Nanobody designs against an Enterococcaceae DUF2922 domain-containing protein

Target sequence: MAKKSTMTEVLHLVFSNSSNKETVLKIANPKADLTRDRIEEVMISIIESSIFYWIEDSTVAKEAYIRRVYVDELVSIS

Starting nanobody, numbered sequentially rather than by an antibody scheme: QVQLVESGGGLVQAGDSLRLSCAASGRTRSLPEVGWFRQALGKEREFVAVINWNGDDTYYTDSVKGRFTISRDNAKNTVYLQMNSLKPEDTAVYYCARVLLKFSSSVRGGRGVDYWGQGTQVTVSS

Co-folded model of the target and the binder:
Amino acid sequence: MAKKSTMTEVLHLVFSNSSNKETVLKIANPKADLTRDRIEEVMISIIESSIFYWIEDSTVAKEAYIRRVYVDELVSIS
Amino acid sequence: QVQLVESGGGLVQAGDSLRLSCAASGRTRSLPEVGWFRQALGKEREFVAVINWNGDDTYYTDSVKGRFTISRDNAKNTVYLQMNSLKPEDTAVYYCARVLLKFSSSVRGGRGVDYWGQGTQVTVSS
């Protein structure tokens, strides 16, 4: 395969409880049209659904961020 | 399905005290963090106070600091705002708000509120 530069994006959704214990949900390749309001709606929906065992009465959404990693392959030796 | 019901508002004179209550009713959800906001006629809604789940972390807007106290009773799913030394400037509709975002400057602007109460009127005459 020809050498390629790559970029990956992972959305990190961070939740915390009353003991400040954090839980992070990672979502690969988030949609390009993702807005702050939409992210907050998703995190609120996750807490309200109670589908995860770590969700407690004290659980709040703490932050959300996208981690972008760019890899430029400068040399490819076969 | 969470309903927030404020109570305790009324008409009082400057210097009087009032205690507002915010009770969660309906199904299932606790009050992880709760804020009080107020809206005076013709003005934007403004942050007043917030309390975390444990009750050990509170924050107040500067104009009410030392006069207002936020507290909570988790057994009753109720949050209180004790308002002392009331001033005509405190006249507003007071709203409680359930907050699912950890308290921050964004929360002071009303972000992360998933439910607002219907409000209770506080009127302070001179």

All structures and outcomes described here were computed, and none has been checked by experiment.

1. The first design combined Ser30Thr in the binder's CDR1 loop with Leu100Phe, Leu101Met and Asp114Phe in CDR3. The starting nanobody could not be placed reliably on the target, so the old residues had no known partners. Predicted binding was reduced. The edits added bulk and removed a negative charge, but the placement stayed uncertain and offered no explanation. The starting sequence remained the current lead.

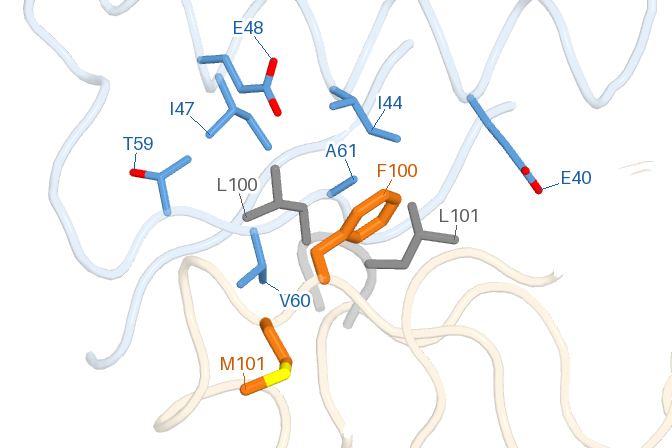
Leu100Phe and Leu101Met near target Glu40, Ile44, Ile47 and Glu48, with old side chains in gray, new ones in orange and target residues in blue. These views use one predicted model apiece and draw its polar contacts as dashes; the discussion ignores those that don't recur across predictions.

2. Leu100Val alone shortened a hydrophobic CDR3 side chain whose contacts were undefined. Computed binding went down. Valine has less reach than leucine and branches closer to the backbone, although no dependable complex emerged to show whether either difference mattered.

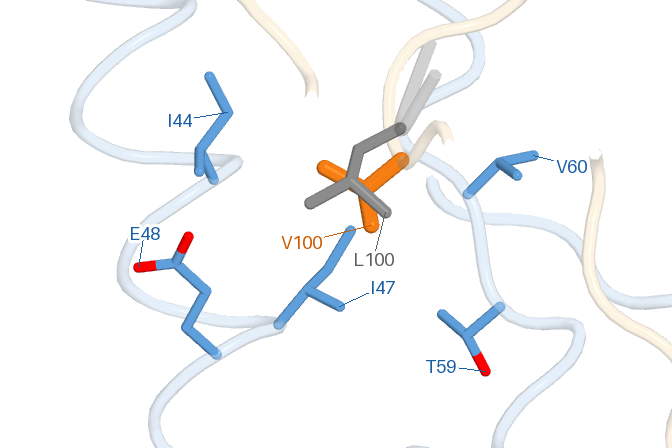
Leu100Val with target Ile44, Ile47, Glu48 and Val60.

3. Leu101Asn replaced the neighboring leucine, also without known partners, with a polar amide of similar size. The design was predicted to bind worse, and its position on the target was unresolved. A preference for a nonpolar side chain here was one possible inference.

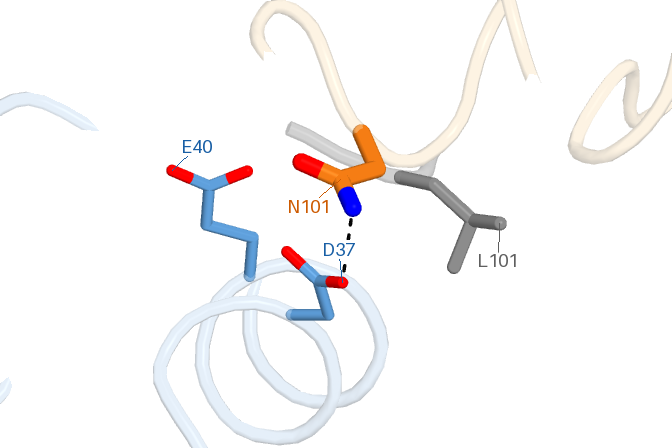
Leu101Asn with target Asp37 and Glu40, the old binder superimposed on the new pose.

4. Arg29Lys kept a positive charge in CDR1, while Leu101Ser made the CDR3 position small and polar. Neither old residue had an assigned contact. The result was a predicted loss, with no trustworthy binding mode. This echoed design 3, though the two edits could not be separated.

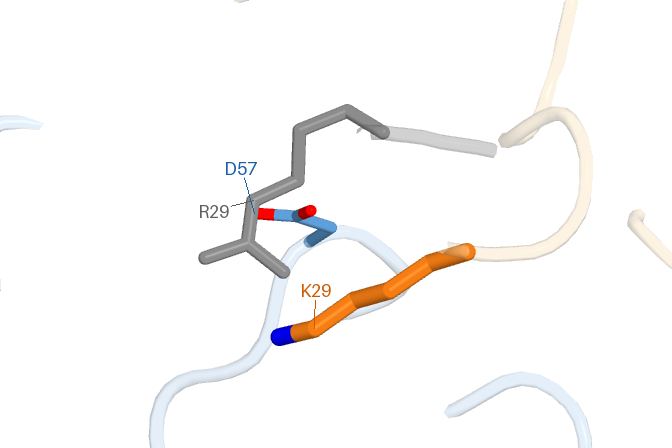
Arg29Lys with target Asp57, the old binder superimposed on the new pose.

5. Ser30Asp in CDR1 and Asn54Arg in CDR2 put opposite charges at two neutral positions whose partners were unknown. Predicted binding was essentially unchanged. The complex remained ill defined, leaving open whether the edits did little or offset each other, and neither was kept.

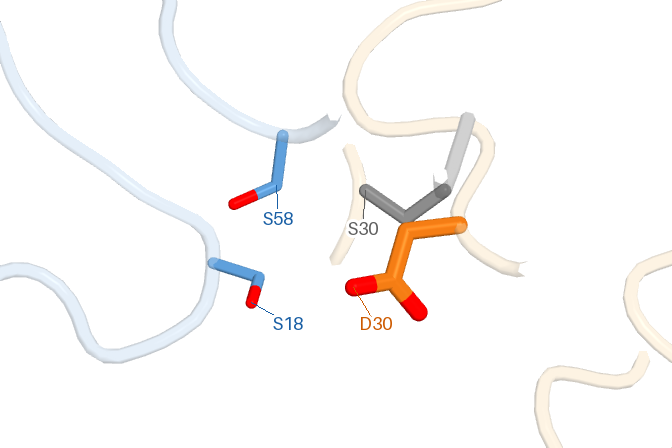
Ser30Asp with target Ser18 and Ser58, the old binder superimposed on the new pose.

6. Pro32Arg in CDR1 accompanied Arg98Tyr, Leu101His and Arg111Gln in CDR3, all at positions with no established contacts. Together they were predicted to diminish binding. CDR1 lost a rigid proline and CDR3 lost positive charge, but without a reliable structure the cause could not be traced.

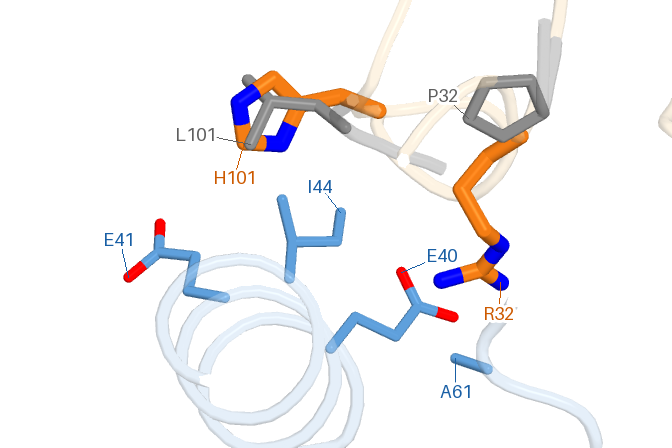
Pro32Arg and Leu101His with target Glu40, Glu41, Ile44 and Ala61, the old binder superimposed on the new pose.

7. Arg111Pro exchanged a long, positive CDR3 side chain of undetermined role for a ring that constrains the backbone. Computed binding fell, and the binder again found no definite site. Either the missing charge or a stiffer loop might have been responsible.

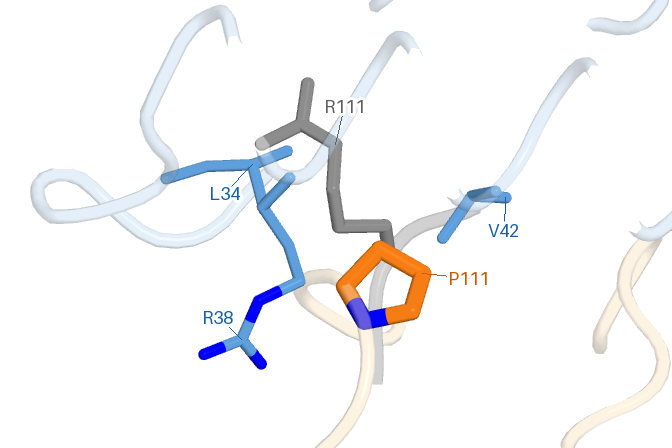
Arg111Pro with target Leu34, Arg38 and Val42, the old binder superimposed on the new pose.

8. This design carried Ser30Tyr in CDR1, Asn54Ser in CDR2, and Ser106Ile and Asp114Phe in CDR3. The old residues were all polar or charged, with no identified partners. It was predicted to bind worse. The added hydrophobic surface produced no credible interface, so the loss went unexplained and the starting sequence was still the current lead.

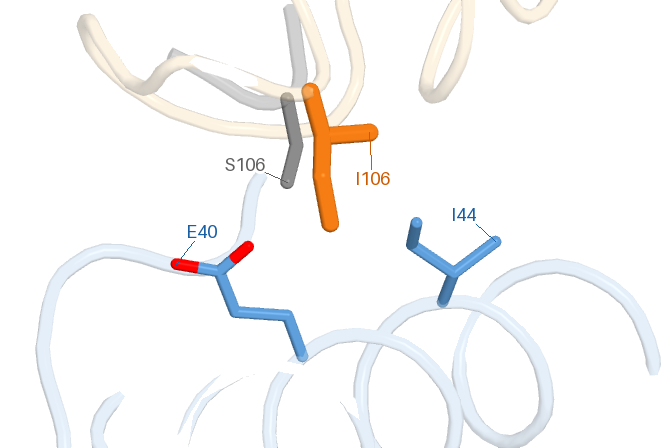
Ser106Ile with target Glu40 and Ile44, the old binder superimposed on the new pose.

9. Glu33Gln in CDR1, Trp53Thr and Asn54Arg in CDR2, and Ser105Glu in CDR3 were made together, again at positions without defined contacts. Predicted binding was greatly improved, and this design became the current lead. A well-defined complex appeared, with binder Gln33 against target Val60 and binder Thr53 against target Ser18 and Ser58. The binder's Arg54 grazed target Ser18 and Asn20, while its Glu105 had no consistent partner. Removing a bulky ring and a charge beside Val60 may have let the loops settle, but no edit was isolated. Asn54Arg had already appeared in design 5 without a net benefit.

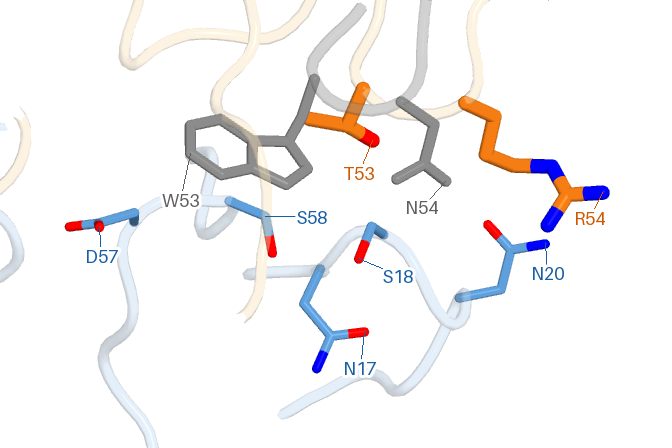
Trp53Thr and Asn54Arg with target Asn17, Ser18, Asn20, Asp57 and Ser58.

10. Leu101Trp enlarged a CDR3 residue that rested against Glu40 and Ile44 on a target helix. Computed binding went down sharply. The tryptophan kept those contacts and reached target Ala61, and binder Leu100 gained contact with target Ile44, but binder Arg111 lost its salt bridge to target Glu41. The large ring probably shifted the loop at a cost that the extra packing did not repay.

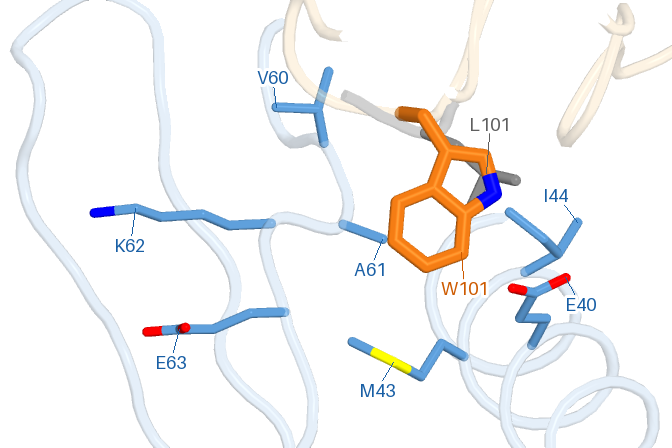
Leu101Trp with target Glu40, Met43, Ile44 and Ala61.

11. Gln33Arg and Thr53Arg were combined with Leu101Phe and Arg111Gly. In the current lead, Gln33 touched target Val60, Thr53 touched target Ser18 and Ser58, and Leu101 touched target Glu40 and Ile44. Binder Arg111 lay along target Ile44 and formed salt bridges with target Asp37, Glu40 and Glu41. A large predicted loss followed, and the complex was no longer well defined. Glycine cannot pair with that acidic patch, and the three larger side chains may have crowded the interface, but their shares of the loss were unknown.

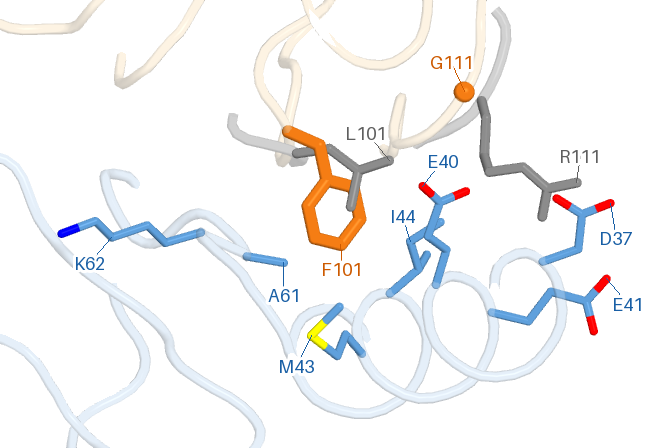
Leu101Phe and Arg111Gly with target Asp37, Glu40, Glu41 and Ile44, the variant superimposed on the earlier design's pose.

12. The edits were Leu31Ile in CDR1 and Leu100Lys, Arg111His and Asp114Glu in CDR3. Binder Leu31 brushed target Ser58, while binder Leu100 sat against target Ile47 and Glu48 and made a backbone hydrogen bond with target Ala61. The binder's Arg111 engaged the acidic patch, and its Asp114 lay near the similarly charged target Glu48. The design was predicted to bind far worse and could not be placed with confidence. Plausibly, lysine brought charge to a partly hydrophobic site, the shorter and mostly neutral histidine could not replace arginine, and glutamate left the repulsion unrelieved.

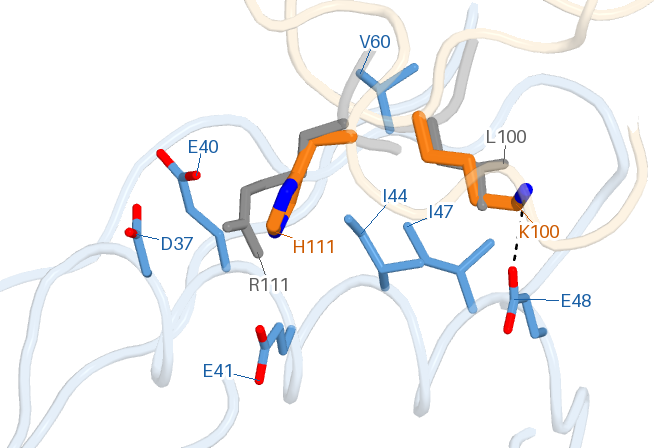
Leu100Lys and Arg111His with target Asp37, Glu40, Glu41, Ile47 and Glu48.

13. Arg27Lys altered a CDR1 residue in marginal contact with target Asp57, and Leu100Phe altered the leucine beside target Ile47, Glu48 and Ala61. The pair was predicted to diminish binding severely, and no clear binding mode survived. Because valine, lysine and phenylalanine at position 100 had all appeared in poorer designs, the site may need leucine's particular shape, although Arg27Lys could also have contributed.

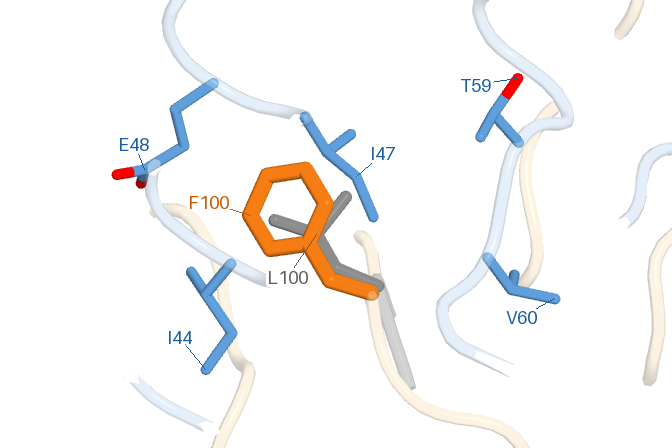
Leu100Phe with target Ile44, Ile47, Glu48 and Val60.

14. Pro32Arg, Gln33Met, Thr53Glu and Arg98Tyr spanned all three binding loops. Binder Pro32 lightly touched target Asp57 and Ser58, Gln33 met target Val60, and Thr53 met target Ser18 and Ser58. At the base of CDR3, Arg98 donated a hydrogen bond to the backbone of target Asp57. Predicted binding was greatly reduced, and the placement became uncertain. The edits jointly remodelled the surface facing the acidic target loop at Glu56 to Thr59, so a lost hydrogen bond, a looser CDR1 or added negative charge could each have played a part.

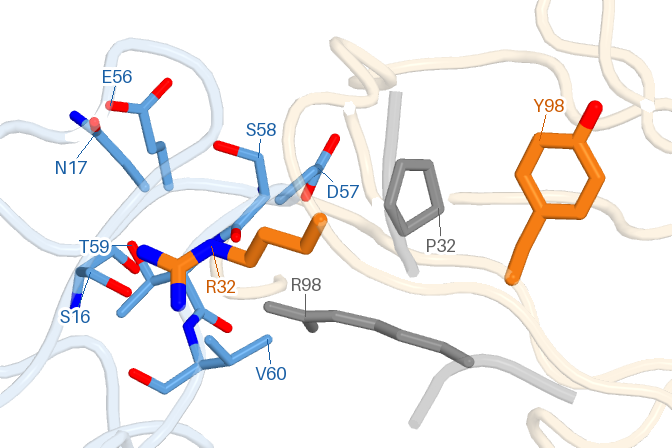
Arg98Tyr and Pro32Arg with target Glu56, Asp57, Ser58 and Val60, the variant superimposed on the earlier design's pose.

15. Thr53Ile changed only the CDR2 residue lying against target Ser18 and Ser58. Computed binding went down. Isoleucine touched target Asn17 and Ser18 but no longer Ser58. It shares threonine's branching while being larger and lacking a hydroxyl, which suggested that this polar site suits a small polar residue. Tryptophan, arginine and glutamate here had also belonged to poorer designs.

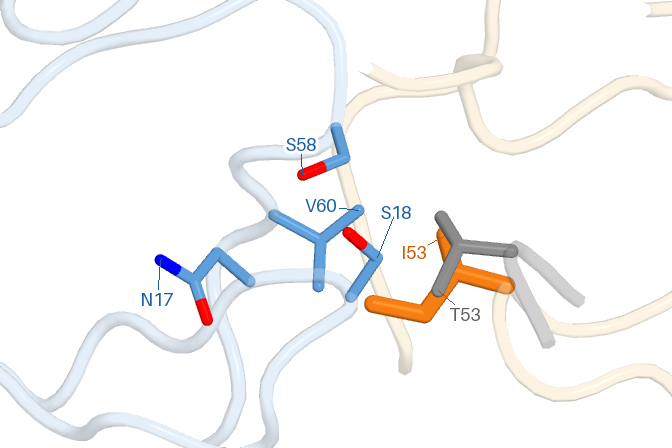
Thr53Ile with target Asn17, Ser18, Ser58 and Val60.

16. Gly109Arg added a long, positive side chain at a CDR3 position that had no persistent contact with the target. The edit was predicted to boost binding and was carried into the current lead. The arginine had no stable partner either, so the contacts did not explain the gain. Longer-range attraction to the acidic target or a less flexible loop were possibilities.

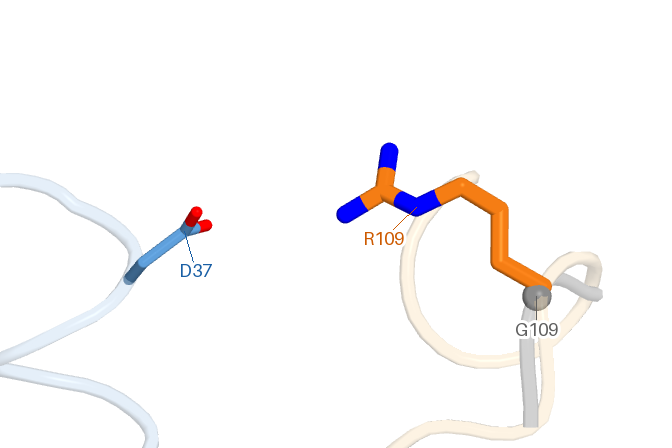
Gly109Arg with target Asp37.

17. Leu31Gly in CDR1 was joined by Leu101Gly, Lys102Arg and Asp114Ser in CDR3. Binder Leu31 skimmed target Ser58, Leu101 contacted target Ile44, and Asp114 was close to target Glu48. Binder Lys102 lay against target Lys62 and shared a backbone hydrogen bond with target Ala61. The outcome was a large predicted loss. Gly31 still skimmed target Ser58, but Gly101 and Arg102 only brushed target Ala61, and Ser114 scarcely reached target Glu48. Binder Ser30 traded hydrogen bonds with target Glu56 and Ser58 for one with Ser18. Binder Leu100 gained contact with target Ile44, while binder Arg111 lost its salt bridge to target Glu40. The glycines may have loosened both loops by removing packing and adding flexibility.

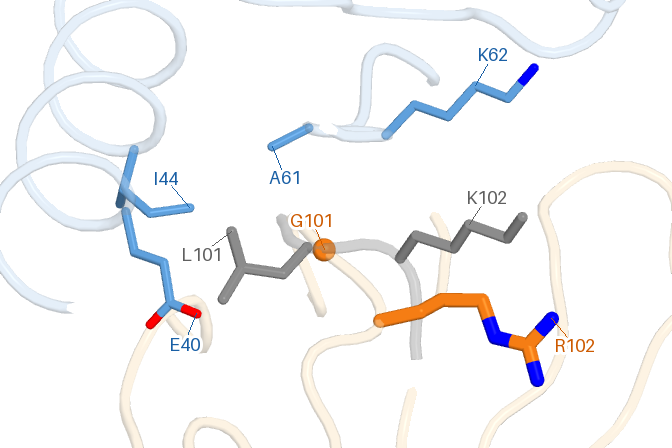
Lys102Arg and Leu101Gly with target Glu40, Ile44, Ala61 and Lys62.

18. Lys102Glu and Asp114Ser edited two CDR3 residues that each faced a charge of their own sign, target Lys62 and Glu48 respectively. Lys102 also held the backbone hydrogen bond to target Ala61. Predicted binding was improved, and both edits were kept. Glu102 preserved that bond and the contact with target Lys62, while Ser114 formed a hydrogen bond to target Glu48. Binder Pro32 settled against target Asp57, and binder Thr53 exchanged packing against target Ser18 and Ser58 for contact with Asn17 and a hydrogen bond to the Ser58 backbone. Relief of charge repulsion was the likely reason, though neither edit was tested alone, and Asp114Ser had not rescued design 17.

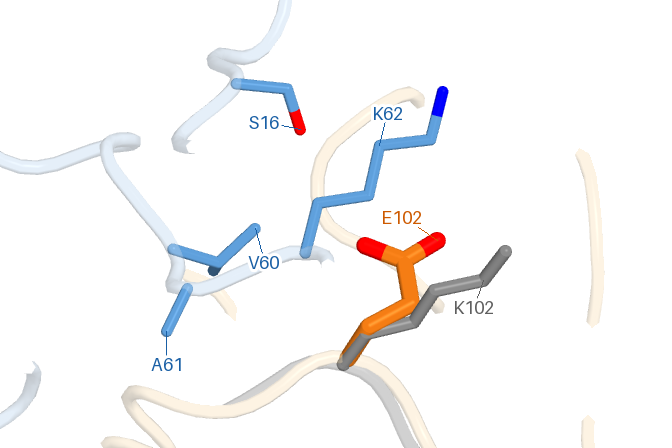
Lys102Glu with target Ser16, Val60, Ala61 and Lys62.

Design 18 was the best overall and was predicted to bind far better than the start, through a confidently modelled interface. It carried Glu33Gln, Trp53Thr, Asn54Arg, Lys102Glu, Ser105Glu, Gly109Arg and Asp114Ser.

Final sequence: QVQLVESGGGLVQAGDSLRLSCAASGRTRSLPQVGWFRQALGKEREFVAVINTRGDDTYYTDSVKGRFTISRDNAKNTVYLQMNSLKPEDTAVYYCARVLLEFSESVRRGRGVSYWGQGTQVTVSS

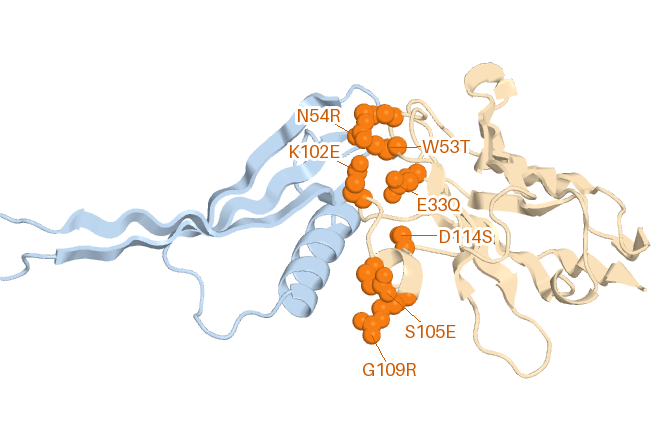
The whole final complex, with the target in pale blue, the binder in pale orange and side chains that differ from the start as orange spheres.

The predictions favored a CDR3 that matched both the hydrophobic and acidic parts of the target helix. Binder Leu100 and Leu101 covered target Ile44, with Leu100 also reaching Ile47, and every design that replaced either leucine fared worse. Binder Arg111 paired with target Asp37, Glu40 and Glu41, supported by a hydrogen bond from binder Ser106 to Glu40. The backbone at binder positions 100 and 102 bonded to target Ala61. Nearby, the models preferred the combination of an acidic residue at 102, facing target Lys62, and a small hydrogen-bonding residue at 114, facing target Glu48. Arginine at 109 was favored despite having no fixed partner.

Along the adjoining target loops and strands, the favored design used mainly polar side chains: Ser30 bonded to target Glu56 and Ser58, Arg98 to the target Asp57 backbone and Thr53 to the target Ser58 backbone. Binder Gln33 lay against target Val60, Pro32 and framework Val2 against target Asp57, and Arg54 against target Ser18 and Asn20. The predictions argued against aromatic, polar or smaller replacements for the two leucines, a larger residue at 53, removal of Arg111, and like charges facing each other across the interface.